# Nanobody mutants against a CENP-V/GFA domain-containing protein

Target, CENP-V/GFA domain-containing protein from sordariomyceta: MPSTRSEDWKSNPPYARPRDEPFTNTLRGSCHCGQVVYHLSRDRPLASKYCHCTDCQTLHGAPFQWAAIFEKHHVAFDRGVEGLAFYSAADKEPAHGLPCKVSCARCGSRIMDEGRNMVLLFPALVEFEGDEEVKANFAPEMHIFYTRRVVDITDGKPKWAGLNDKSELVGETR

Starting nanobody, numbered sequentially along the chain: QVQLVESGGGLVQVGGSLRLSCVVSGSNFDSNVVGWYRQAPGKRREMVADITSSGSTYYAGSVKGRFTISRDNAKKTSYLQMNNVKPEDTGVYYCRLVLFDDYWGQGTQVTVSS

Folding the sequences together gives this model.
Amino acid sequence: MPSTRSEDWKSNPPYARPRDEPFTNTLRGSCHCGQVVYHLSRDRPLASKYCHCTDCQTLHGAPFQWAAIFEKHHVAFDRGVEGLAFYSAADKEPAHGLPCKVSCARCGSRIMDEGRNMVLLFPALVEFEGDEEVKANFAPEMHIFYTRRVVDITDGKPKWAGLNDKSELVGETR
Amino acid sequence: QVQLVESGGGLVQVGGSLRLSCVVSGSNFDSNVVGWYRQAPGKRREMVADITSSGSTYYAGSVKGRFTISRDNAKKTSYLQMNNVKPEDTGVYYCRLVLFDDYWGQGTQVTVSS
Repeated sequence: MPSTRSEDWKSNPPYARPRDEPFTNTLRGSCHCGQVVYHLSRDRPLASKYCHCTDCQTLHGAPFQWAAIFEKHHVAFDRGVEGLAFYSAADKEPAHGLPCKVSCARCGSRIMDEGRNMVLLFPALVEFEGDEEVKANFAPEMHIFYTRRVVDITDGKPKWAGLNDKSELVGETR
Repeated sequence: QVQLVESGGGLVQVGGSLRLSCVVSGSNFDSNVVGWYRQAPGKRREMVADITSSGSTYYAGSVKGRFTISRDNAKKTSYLQMNNVKPEDTGVYYCRLVLFDDYWGQGTQVTVSS
């Protein structure tokens, strides 16, 4: 099956600002080298989770991934789109294919996981500027794929064996 | 089949109150985000408020402090309590399940009169 490559996605959020609605820069995120910069139009995600799955561990080189969910139109890249690198994990190809892993080509920072309508942003890249109330909006609400964990986290939050609502709640573990 | 049905719209005096309801049938309510949107004549549909599965809320600046969103997972229902309404609150109010696939209600008209 030929690789799907379309340039239409570059004219749509988050790669461009939404055309038909207001967008107020509310929070800023950036990669480690500063080449990639995006803004959020709201200061509260739709959901926030720790994912312990093996793919998250492998792709991020980390014990788990902290992800905050936004709609695409809540996010806009303002700098560095040409410097993004794309990886389709499903196809194992360095191309823009949804779902897509998006990183900075210069420094390797993981920028987002892009879905059809949503993006997963990584709050470690978000500049909270000491606003503890806004930072608290991003606190994870649950753990998913917790049976794959490499470390116990005793934070009192629900811990699911797989996806929430589609797997066993394994409760608290040490 | 997922269905969203809004109710509670109607005529309300400036400064008055109105409570909208959105009853969801089908699936995915408990794990989803419920949003309320509105559209005035000649304007784009805009977000009013949303509420996550854990009960965290977010409000548009134009309604913050006046409107309250809530949900009752047992009844598969979201409520939008509109207080101290203004003429600019006039429009068709829609509920939406935000995560996963887009699901929208048919809308309920709210008209604010002096």

Nothing here was measured in a lab: the structures are computed models, and each effect was called from a structure prediction model's own score for the interface.

## The third loop at the target's Leu46 and Met118

The first mutant changed two neighbors in the binder's third CDR loop, leucine 99 to histidine and phenylalanine 100 to tyrosine. In the reference, here the starting design, Leu99 packed against the target's Leu46 and Met118, while Phe100 only grazed the target's Asn117. Binding with both edits was predicted to worsen by a large margin, so the starting design stayed the reference. The model settled on no reliable placement, and no new contacts can be read. Histidine is more polar than leucine and may suit the greasy Leu46 and Met118 surface poorly, though the pair does not show what tyrosine contributed.

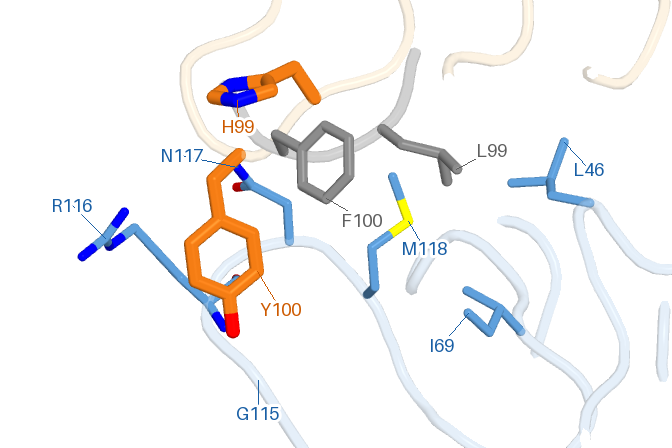
Leucine 99 to histidine and phenylalanine 100 to tyrosine, laid onto the earlier design's pose, with old side chains gray, new ones orange and the target's residues, including Leu46, Ile69 and Met118, blue. These views use one predicted model apiece and draw its polar contacts as dashes; the discussion ignores those that don't recur across predictions.

The next mutant stayed in the same loop with valine 98 to leucine and phenylalanine 100 to tryptophan. Val98 had packed on the target's Leu46 and Glu71, and Phe100 had its slight contact with Asn117. Bearing both substitutions, the binder was predicted to bind the target more strongly, and both edits were carried into the reference. Leu98 kept both of Val98's partners, Trp100 lightly touched the target's Lys49 and Asn164, and the unchanged Leu99 moved off Leu46 and onto Ala47 and Ile69. The larger hydrophobic side chains may simply have offered more surface, but the two edits were not tested apart.

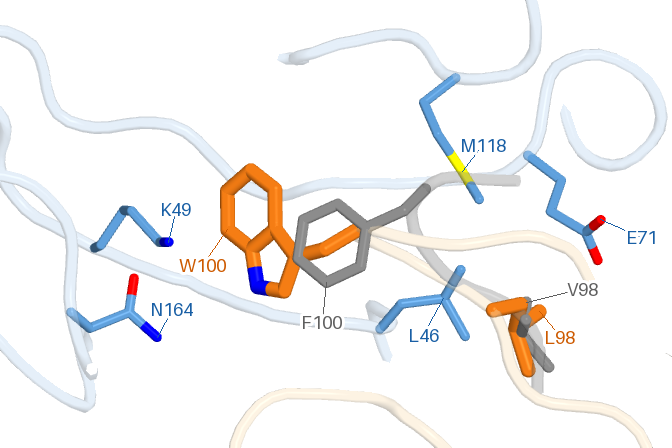
Valine 98 to leucine and phenylalanine 100 to tryptophan, with the target's Leu46, Lys49, Glu71, Met118 and Asn164.

A mutant with four edits followed: asparagine 28 to aspartate and aspartate 30 to asparagine in the first loop, threonine 52 to alanine in the second, and leucine 98 to arginine in the third. Asn28 and Asp30 had brushed the target's Asp165, Thr52 had packed on its Leu46, and Leu98 on its Leu46 and Glu71. Flagging this set — probably far looser than the reference, which was kept. The model could not place the binder with confidence. A charged arginine replacing leucine beside Leu46 is one likely cost, even with Glu71 nearby, but any of the four could have contributed.

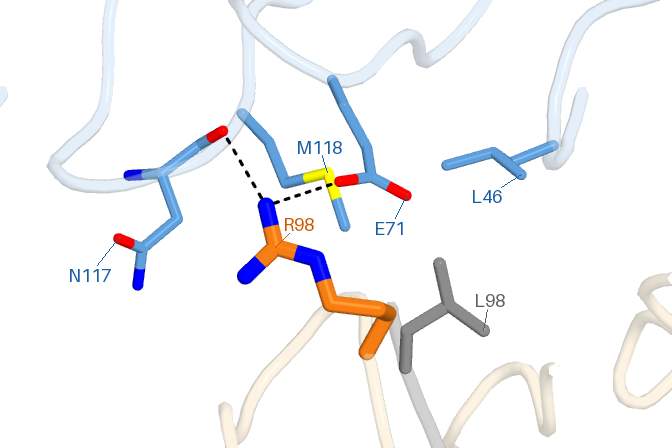
Leucine 98 to arginine, with the target's Leu46, Glu71, Asn117 and Met118.

## The second and third loops at the target's Arg42, Arg44 and Glu71

Another four-edit mutant combined aspartate 30 to glutamine, aspartate 50 to serine, tyrosine 58 to phenylalanine and leucine 98 to isoleucine. Asp50 had formed a salt bridge with the target's Arg42, Tyr58 had packed on Arg42 and Arg44, Leu98 on Leu46 and Glu71, and Asp30 had only skimmed Asp165. Binding with these edits was predicted to worsen greatly, and none was kept. The pose shifted. Gln30 packed on the target's Trp160, Phe58 kept both arginines, and Ile98 kept Leu46 alone, but Ser50 had no lasting contact. Losing the charge pairing with Arg42 is a plausible reason.

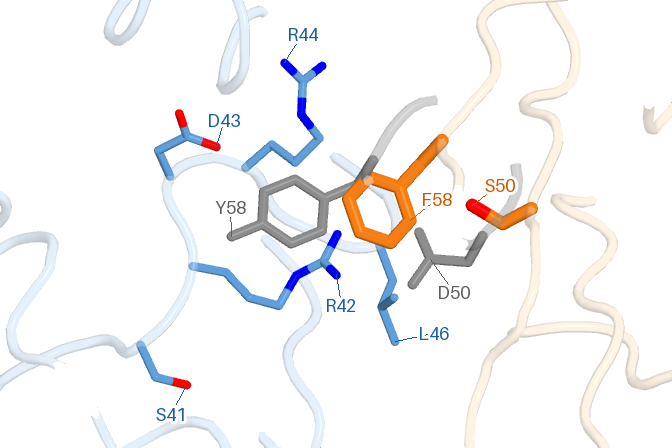
Tyrosine 58 to phenylalanine and aspartate 50 to serine, with the target's Ser41, Arg42, Asp43, Arg44 and Leu46.

The following mutant carried asparagine 28 to alanine, serine 56 to asparagine, arginine 96 to histidine and leucine 99 to arginine. In the reference, Asn28 grazed the target's Asp165, Ser56 packed on Arg44, Arg96 made a salt bridge with Glu71, and Leu99 packed on Ala47 and Ile69. Bearing the four substitutions, the binder was predicted to bind the target much less strongly, and the reference stood. Its placement was too uncertain to read contacts from. Arginine 99 would put a charge where leucine had met hydrophobic Ala47 and Ile69, which may be part of the cost.

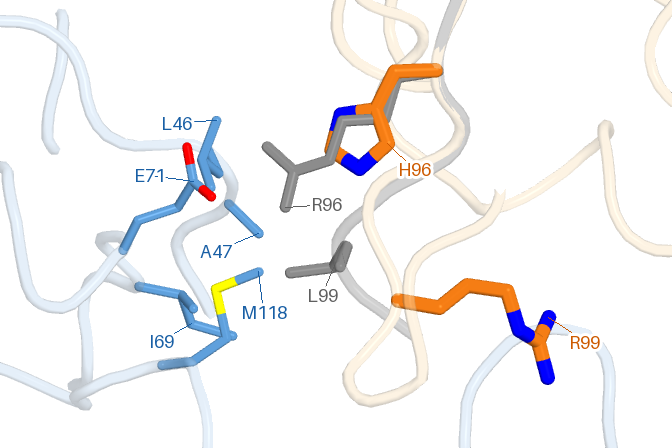
Leucine 99 to arginine and arginine 96 to histidine, laid onto the earlier design's pose, with the target's Leu46, Ala47, Ile69, Glu71 and Met118.

Next came serine 56 to proline, leucine 98 to serine and aspartate 102 to asparagine. Ser56 had packed on the target's Arg44, Leu98 on its Leu46 and Glu71, and Asp102 had a faint contact with its Asn117. Flagging this trio — probably far looser than the reference, which did not change. Pro56 still packed on Arg44, whereas Ser98 and Asn102 held no steady contact with the target. The clearest loss was at position 98, where serine is smaller and more polar than leucine; that may explain some of the drop.

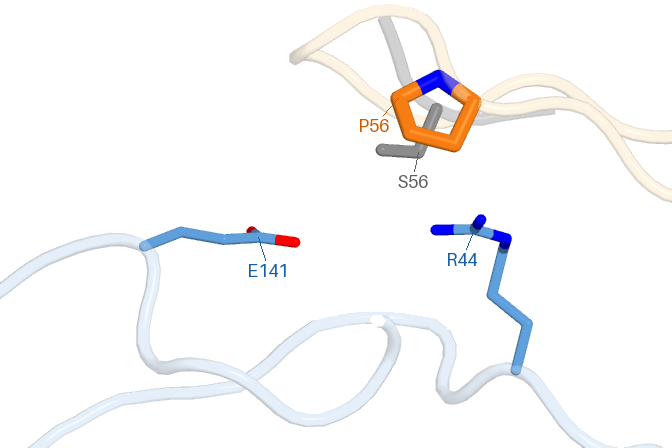
Serine 56 to proline, with the target's Arg44 and Glu141.

A third-loop mutant then joined arginine 96 to asparagine, leucine 98 to arginine and leucine 99 to tyrosine. These replaced the salt bridge to the target's Glu71, the packing on Leu46 and Glu71, and the packing on Ala47 and Ile69. Binding with the three edits was predicted to worsen by a wide margin, and all were dropped. No trustworthy pose emerged. Asparagine is neutral and cannot pair its charge with Glu71 as arginine did, a likely but not isolated cause.

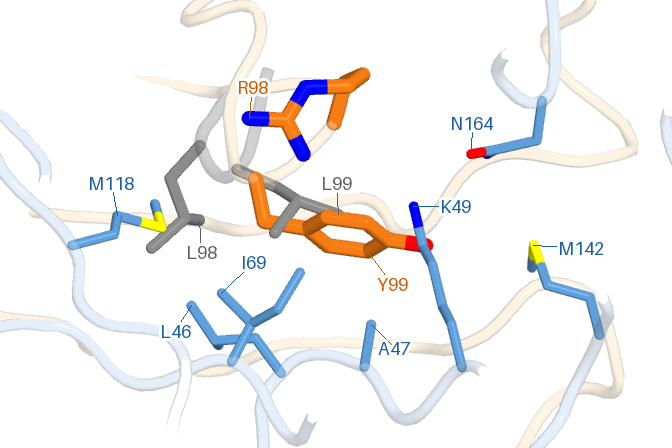
Leucine 99 to tyrosine and leucine 98 to arginine, with target residues including Leu46, Ala47, Ile69 and Met118.

The mutant after that spread its edits over all three loops: serine 31 to proline, aspartate 50 to glutamine, tyrosine 58 to proline and leucine 98 to alanine. Ser31 had lightly touched the target's Asn164 and Asp165, Asp50 had its salt bridge with Arg42, Tyr58 packed on Arg42 and Arg44, and Leu98 on Leu46 and Glu71. Bearing these substitutions, the binder was predicted to bind far less strongly, leaving the reference in place. The model was unsure where the binder sat. Neutral glutamine could not restore the salt bridge to Arg42, which may have mattered among the other changes.

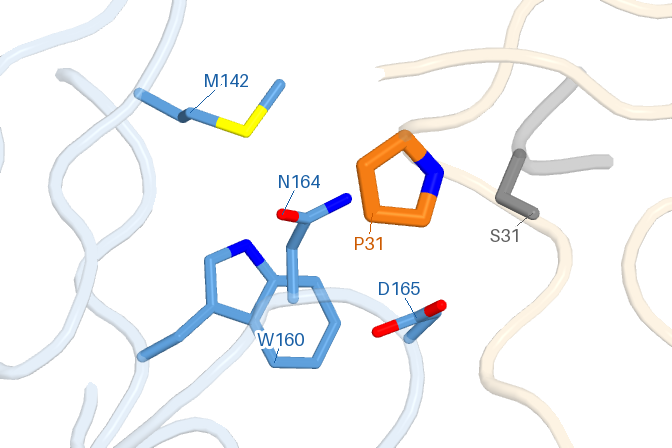
Serine 31 to proline, with the target's Met142, Trp160, Asn164 and Asp165.

## Charged contacts at the target's Glu71 and Arg42

Two edits made up the next mutant, asparagine 28 to valine and arginine 96 to lysine. Asn28 had a light contact with the target's Asp165, and Arg96 its salt bridge with Glu71. Flagging the pair — probably far looser than the reference, so neither edit was adopted. Yet Lys96 kept the salt bridge, Leu99 packed on the target's Leu46 and Met118 instead of Ala47, and the binder's Asp101 gained a salt bridge with Arg116. Val28 had no steady contact. These contacts do not explain so large a drop.

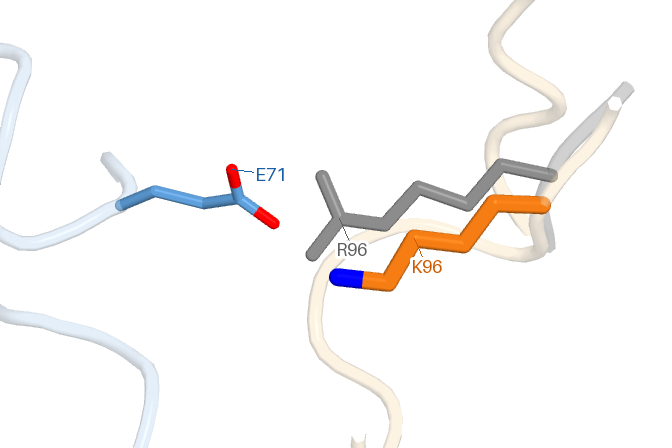
Arginine 96 to lysine, with the target's Glu71.

Aspartate 50 to phenylalanine and serine 56 to asparagine were then tried together in the second loop. Asp50 had been paired with the target's Arg42, and Ser56 had packed on its Arg44. Binding with both edits was predicted to worsen heavily, and the reference was retained. No dependable pose was found. Phenylalanine has no negative charge to offer Arg42, which probably hurt, although asparagine 56 cannot be ruled out as a contributor.

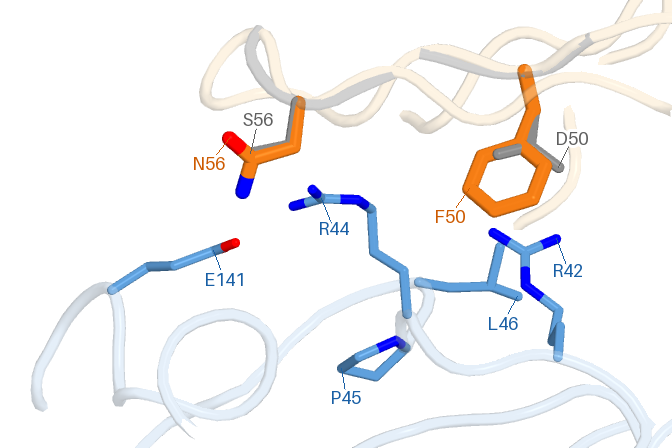
Aspartate 50 to phenylalanine and serine 56 to asparagine, laid onto the earlier design's pose, with the target's Arg42, Arg44, Pro45, Leu46 and Glu141.

A further mutant trimmed the second loop with serine 53 to alanine, serine 54 to alanine and serine 56 to glycine, and added leucine 98 to isoleucine in the third. Ser53 had no steady target contact, Ser54 had a hydrogen bond to the target's Glu141, Ser56 packed on Arg44, and Leu98 on Leu46 and Glu71. Bearing the four substitutions, the binder was predicted to bind the target more strongly, and all four joined the reference. Ala54 packed on Glu141, Gly56 only skimmed Arg44, Ile98 kept Glu71, and Ala53 stayed free of the target. With fewer contacts at these positions, the gain is not explained by what the model shows.

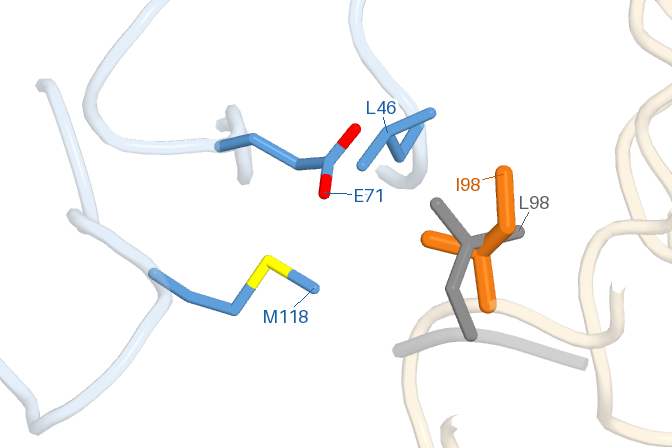
Leucine 98 to isoleucine, with the target's Leu46, Glu71 and Met118.

Serine 31 to aspartate and arginine 96 to tyrosine formed the next mutant. Ser31 now hydrogen-bonded to and packed on the target's Asp165, while Arg96 still held Glu71 by a salt bridge. Flagging both edits — probably far looser than the reference, which carried on unaltered. The binder had no settled placement. Aspartate 31 would bring a second negative charge toward Asp165, so repulsion is a fair guess, with the loss of Arg96 a possible partner.

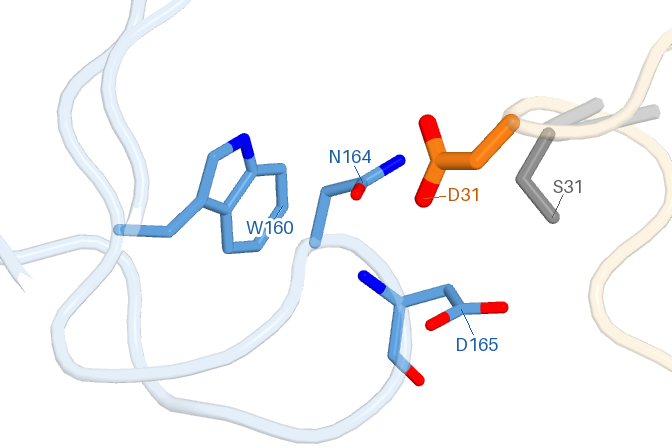
Serine 31 to aspartate, with the target's Trp160, Asn164 and Asp165.

## The first and second loops at the target's Asp165 and Glu141

The next mutant had asparagine 28 to lysine, serine 31 to asparagine, threonine 52 to alanine and alanine 54 to lysine. Asn28 had packed on the target's Asp165, Ser31 both packed on and hydrogen-bonded to it, Thr52 packed on Leu46, and Ala54 on Glu141. Binding with this set was predicted to worsen greatly, and nothing was carried over. Asn31 preserved both contacts with Asp165, but Lys28 had no steady one, Ala52 only brushed Leu46 and Glu141, and Lys54 left Glu141 for a faint touch on Pro158. Alanine's smaller size may explain the weaker packing at position 52.

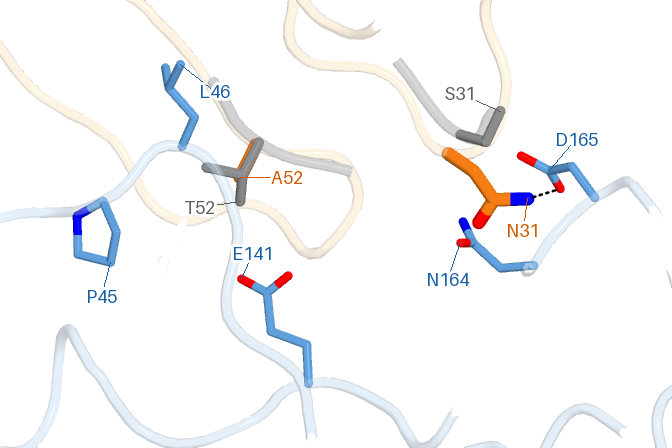
Serine 31 to asparagine and threonine 52 to alanine, with the target's Pro45, Leu46, Glu141, Asn164 and Asp165.

Four edits came next: serine 31 to aspartate, aspartate 50 to tyrosine, threonine 52 to aspartate and glycine 56 to arginine. They replaced Ser31's contacts with the target's Asp165, Asp50's salt bridge with Arg42, Thr52's packing on Leu46 and Gly56's slight touch on Arg44. Bearing these substitutions, the binder was predicted to bind far less strongly, and the reference remained. Its pose could not be trusted. Arginine 56 would approach Arg44 with a like charge, one possible source of the loss among several.

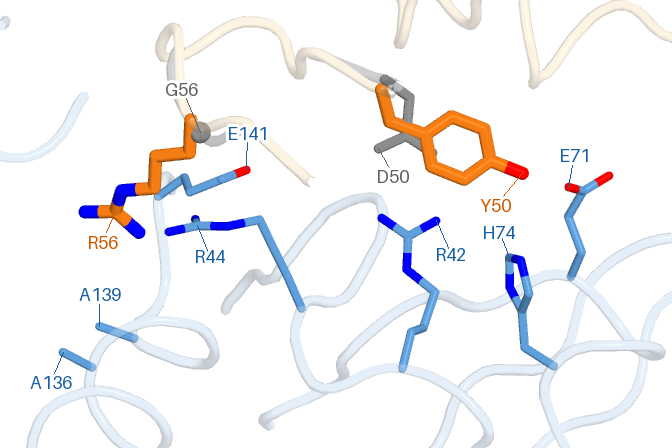
Aspartate 50 to tyrosine and glycine 56 to arginine, laid onto the earlier design's pose, with target residues including Arg42, Arg44, Glu71 and Glu141.

Asparagine 32 to leucine and aspartate 102 to glycine were paired in the following mutant. Neither old residue had a steady contact with the target. Flagging the pair — probably looser than the reference, so both edits were left out. The pose shifted, and Leu32 packed on the target's Asp165. Asn28 gained packing on Trp160 and hydrogen bonds to the backbones of Asn164 and Asp165. In exchange, Ser31 lost its hydrogen bond to Asp165, and the binder's Arg44 lost contacts with Asp20. Those losses may have outweighed the gains.

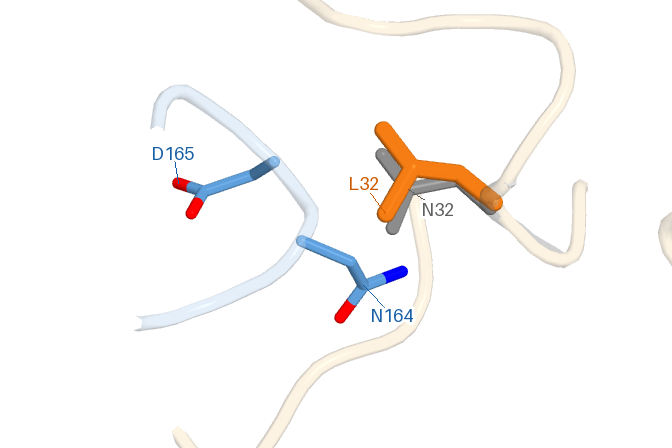
Asparagine 32 to leucine, the old binder laid onto the new pose, with the target's Asn164 and Asp165.

The mutant after it joined asparagine 28 to lysine, aspartate 30 to valine and aspartate 50 to glutamine. Asn28 had packed on the target's Asp165, Asp30 had no steady contact, and Asp50 had its salt bridge with Arg42. Binding with the three edits was predicted to worsen by a large margin, and the reference was unchanged. Lys28 hydrogen-bonded to the backbone of Asp165, Val30 touched nothing lasting, and Gln50 hydrogen-bonded to Arg42. A neutral hydrogen bond may be a poor substitute for opposite charges there.

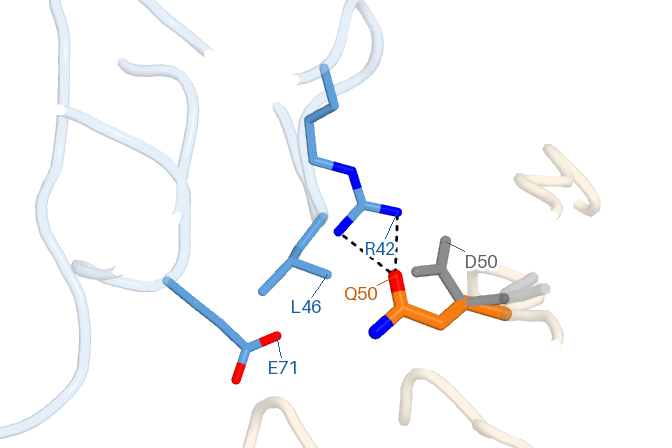
Aspartate 50 to glutamine, with the target's Arg42, Leu46 and Glu71.

Asparagine 28 to tyrosine and isoleucine 98 to asparagine made the next mutant. Asn28 had packed on the target's Asp165 and Ile98 on its Glu71. Bearing both substitutions, the binder was predicted to bind with about the same strength, and the reference was kept. Tyr28 still packed on Asp165, while Asn98 had no steady contact. Ser31 gained a hydrogen bond to and packing on the target's Asn164, and the backbone of Ala53 hydrogen-bonded to Glu141, but Thr52 lost Leu46. Gains and losses may have roughly cancelled.

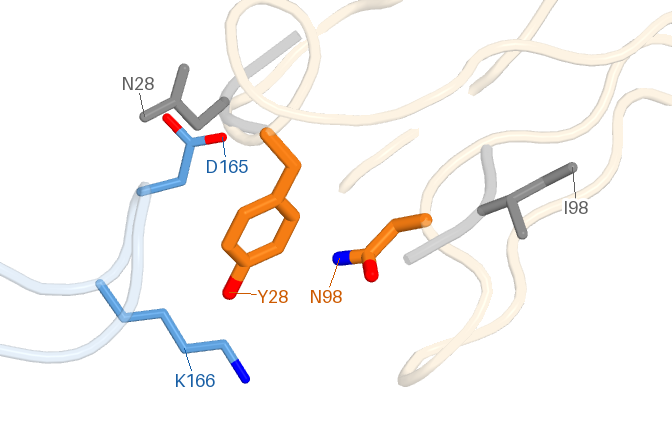
Isoleucine 98 to asparagine and asparagine 28 to tyrosine, the old binder laid onto the new pose, with the target's Asp165 and Lys166.

Asparagine 32 to leucine returned in a mutant with alanine 54 to threonine and tyrosine 58 to threonine. Asn32 had no steady contact, Ala54 packed on the target's Glu141, and Tyr58 on its Arg42 and Arg44. Flagging the trio — probably tighter than the reference, and all three edits were carried forward. The pose shifted again, with Leu32 on Asp165 and Asn28 gaining the same contacts as in the earlier leucine 32 mutant. Thr54 hydrogen-bonded to Glu141 through both backbone and side chain, and Thr58 hydrogen-bonded to and packed on Arg42. Threonine's added hydroxyl at position 54 may have helped, though the edits were not separated.

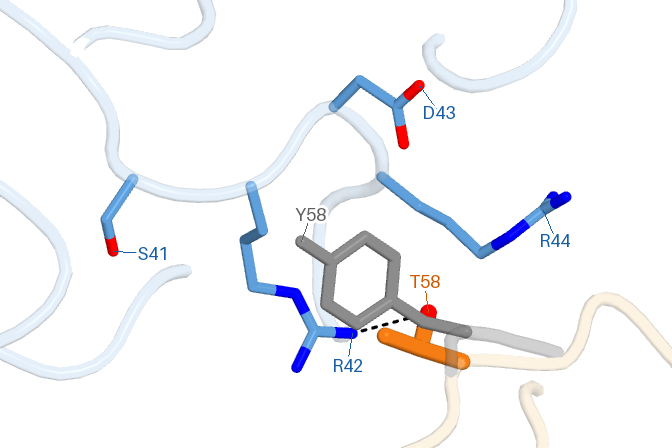
Tyrosine 58 to threonine, with the target's Ser41, Arg42, Asp43 and Arg44.

That mutant is the overall best design, predicted to bind far more strongly than the starting nanobody: QVQLVESGGGLVQVGGSLRLSCVVSGSNFDSLVVGWYRQAPGKRREMVADITATGGTTYAGSVKGRFTISRDNAKKTSYLQMNNVKPEDTGVYYCRLILWDDYWGQGTQVTVSS

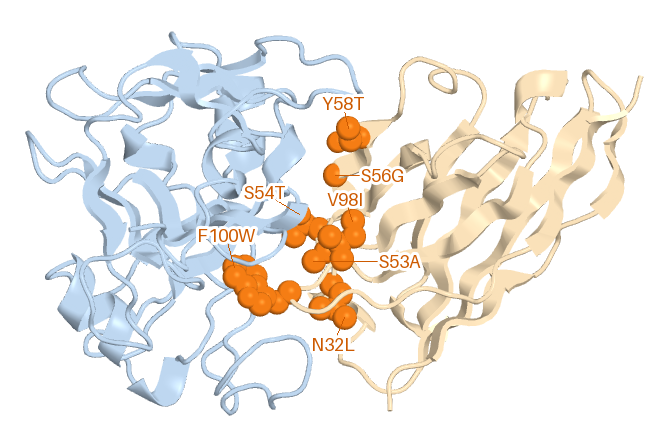
The whole final complex, with the target pale blue, the binder pale orange and the side chains that differ from the start shown as orange spheres.

## What this target wants from a binder

The predictions favor opposite charges at two points. Asp50 faces the target's Arg42 and Arg96 faces its Glu71, and every mutant that replaced either one was predicted to be far looser. Companion edits were always present, so the cost of each is unproven. Lysine 96 even kept its salt bridge, so charge alone may not be enough there.

In the third loop, the predictions favor hydrophobic side chains. Leucine or isoleucine at 98 appeared in improved designs, while arginine, serine and alanine came with large losses; asparagine 98, however, roughly held alongside tyrosine 28. Leucine 99 is best kept, since histidine, arginine and tyrosine all sat in much weaker mutants. Tryptophan suits position 100, where the final model packs it on the target's Gly115, Met118 and Leu120.

Near the target's Asp165, asparagine 28 and serine 31 remain the safest choices. Aspartate at either position came with large predicted losses, and so did lysine 28. Leucine 32 had mixed results that depended on its companions.

In the second loop, small side chains did best: threonine at 52, 54 and 58, and glycine at 56. Alanine or aspartate at 52, lysine at 54, and asparagine, proline or arginine at 56 are better avoided, with the caution that none was tested alone.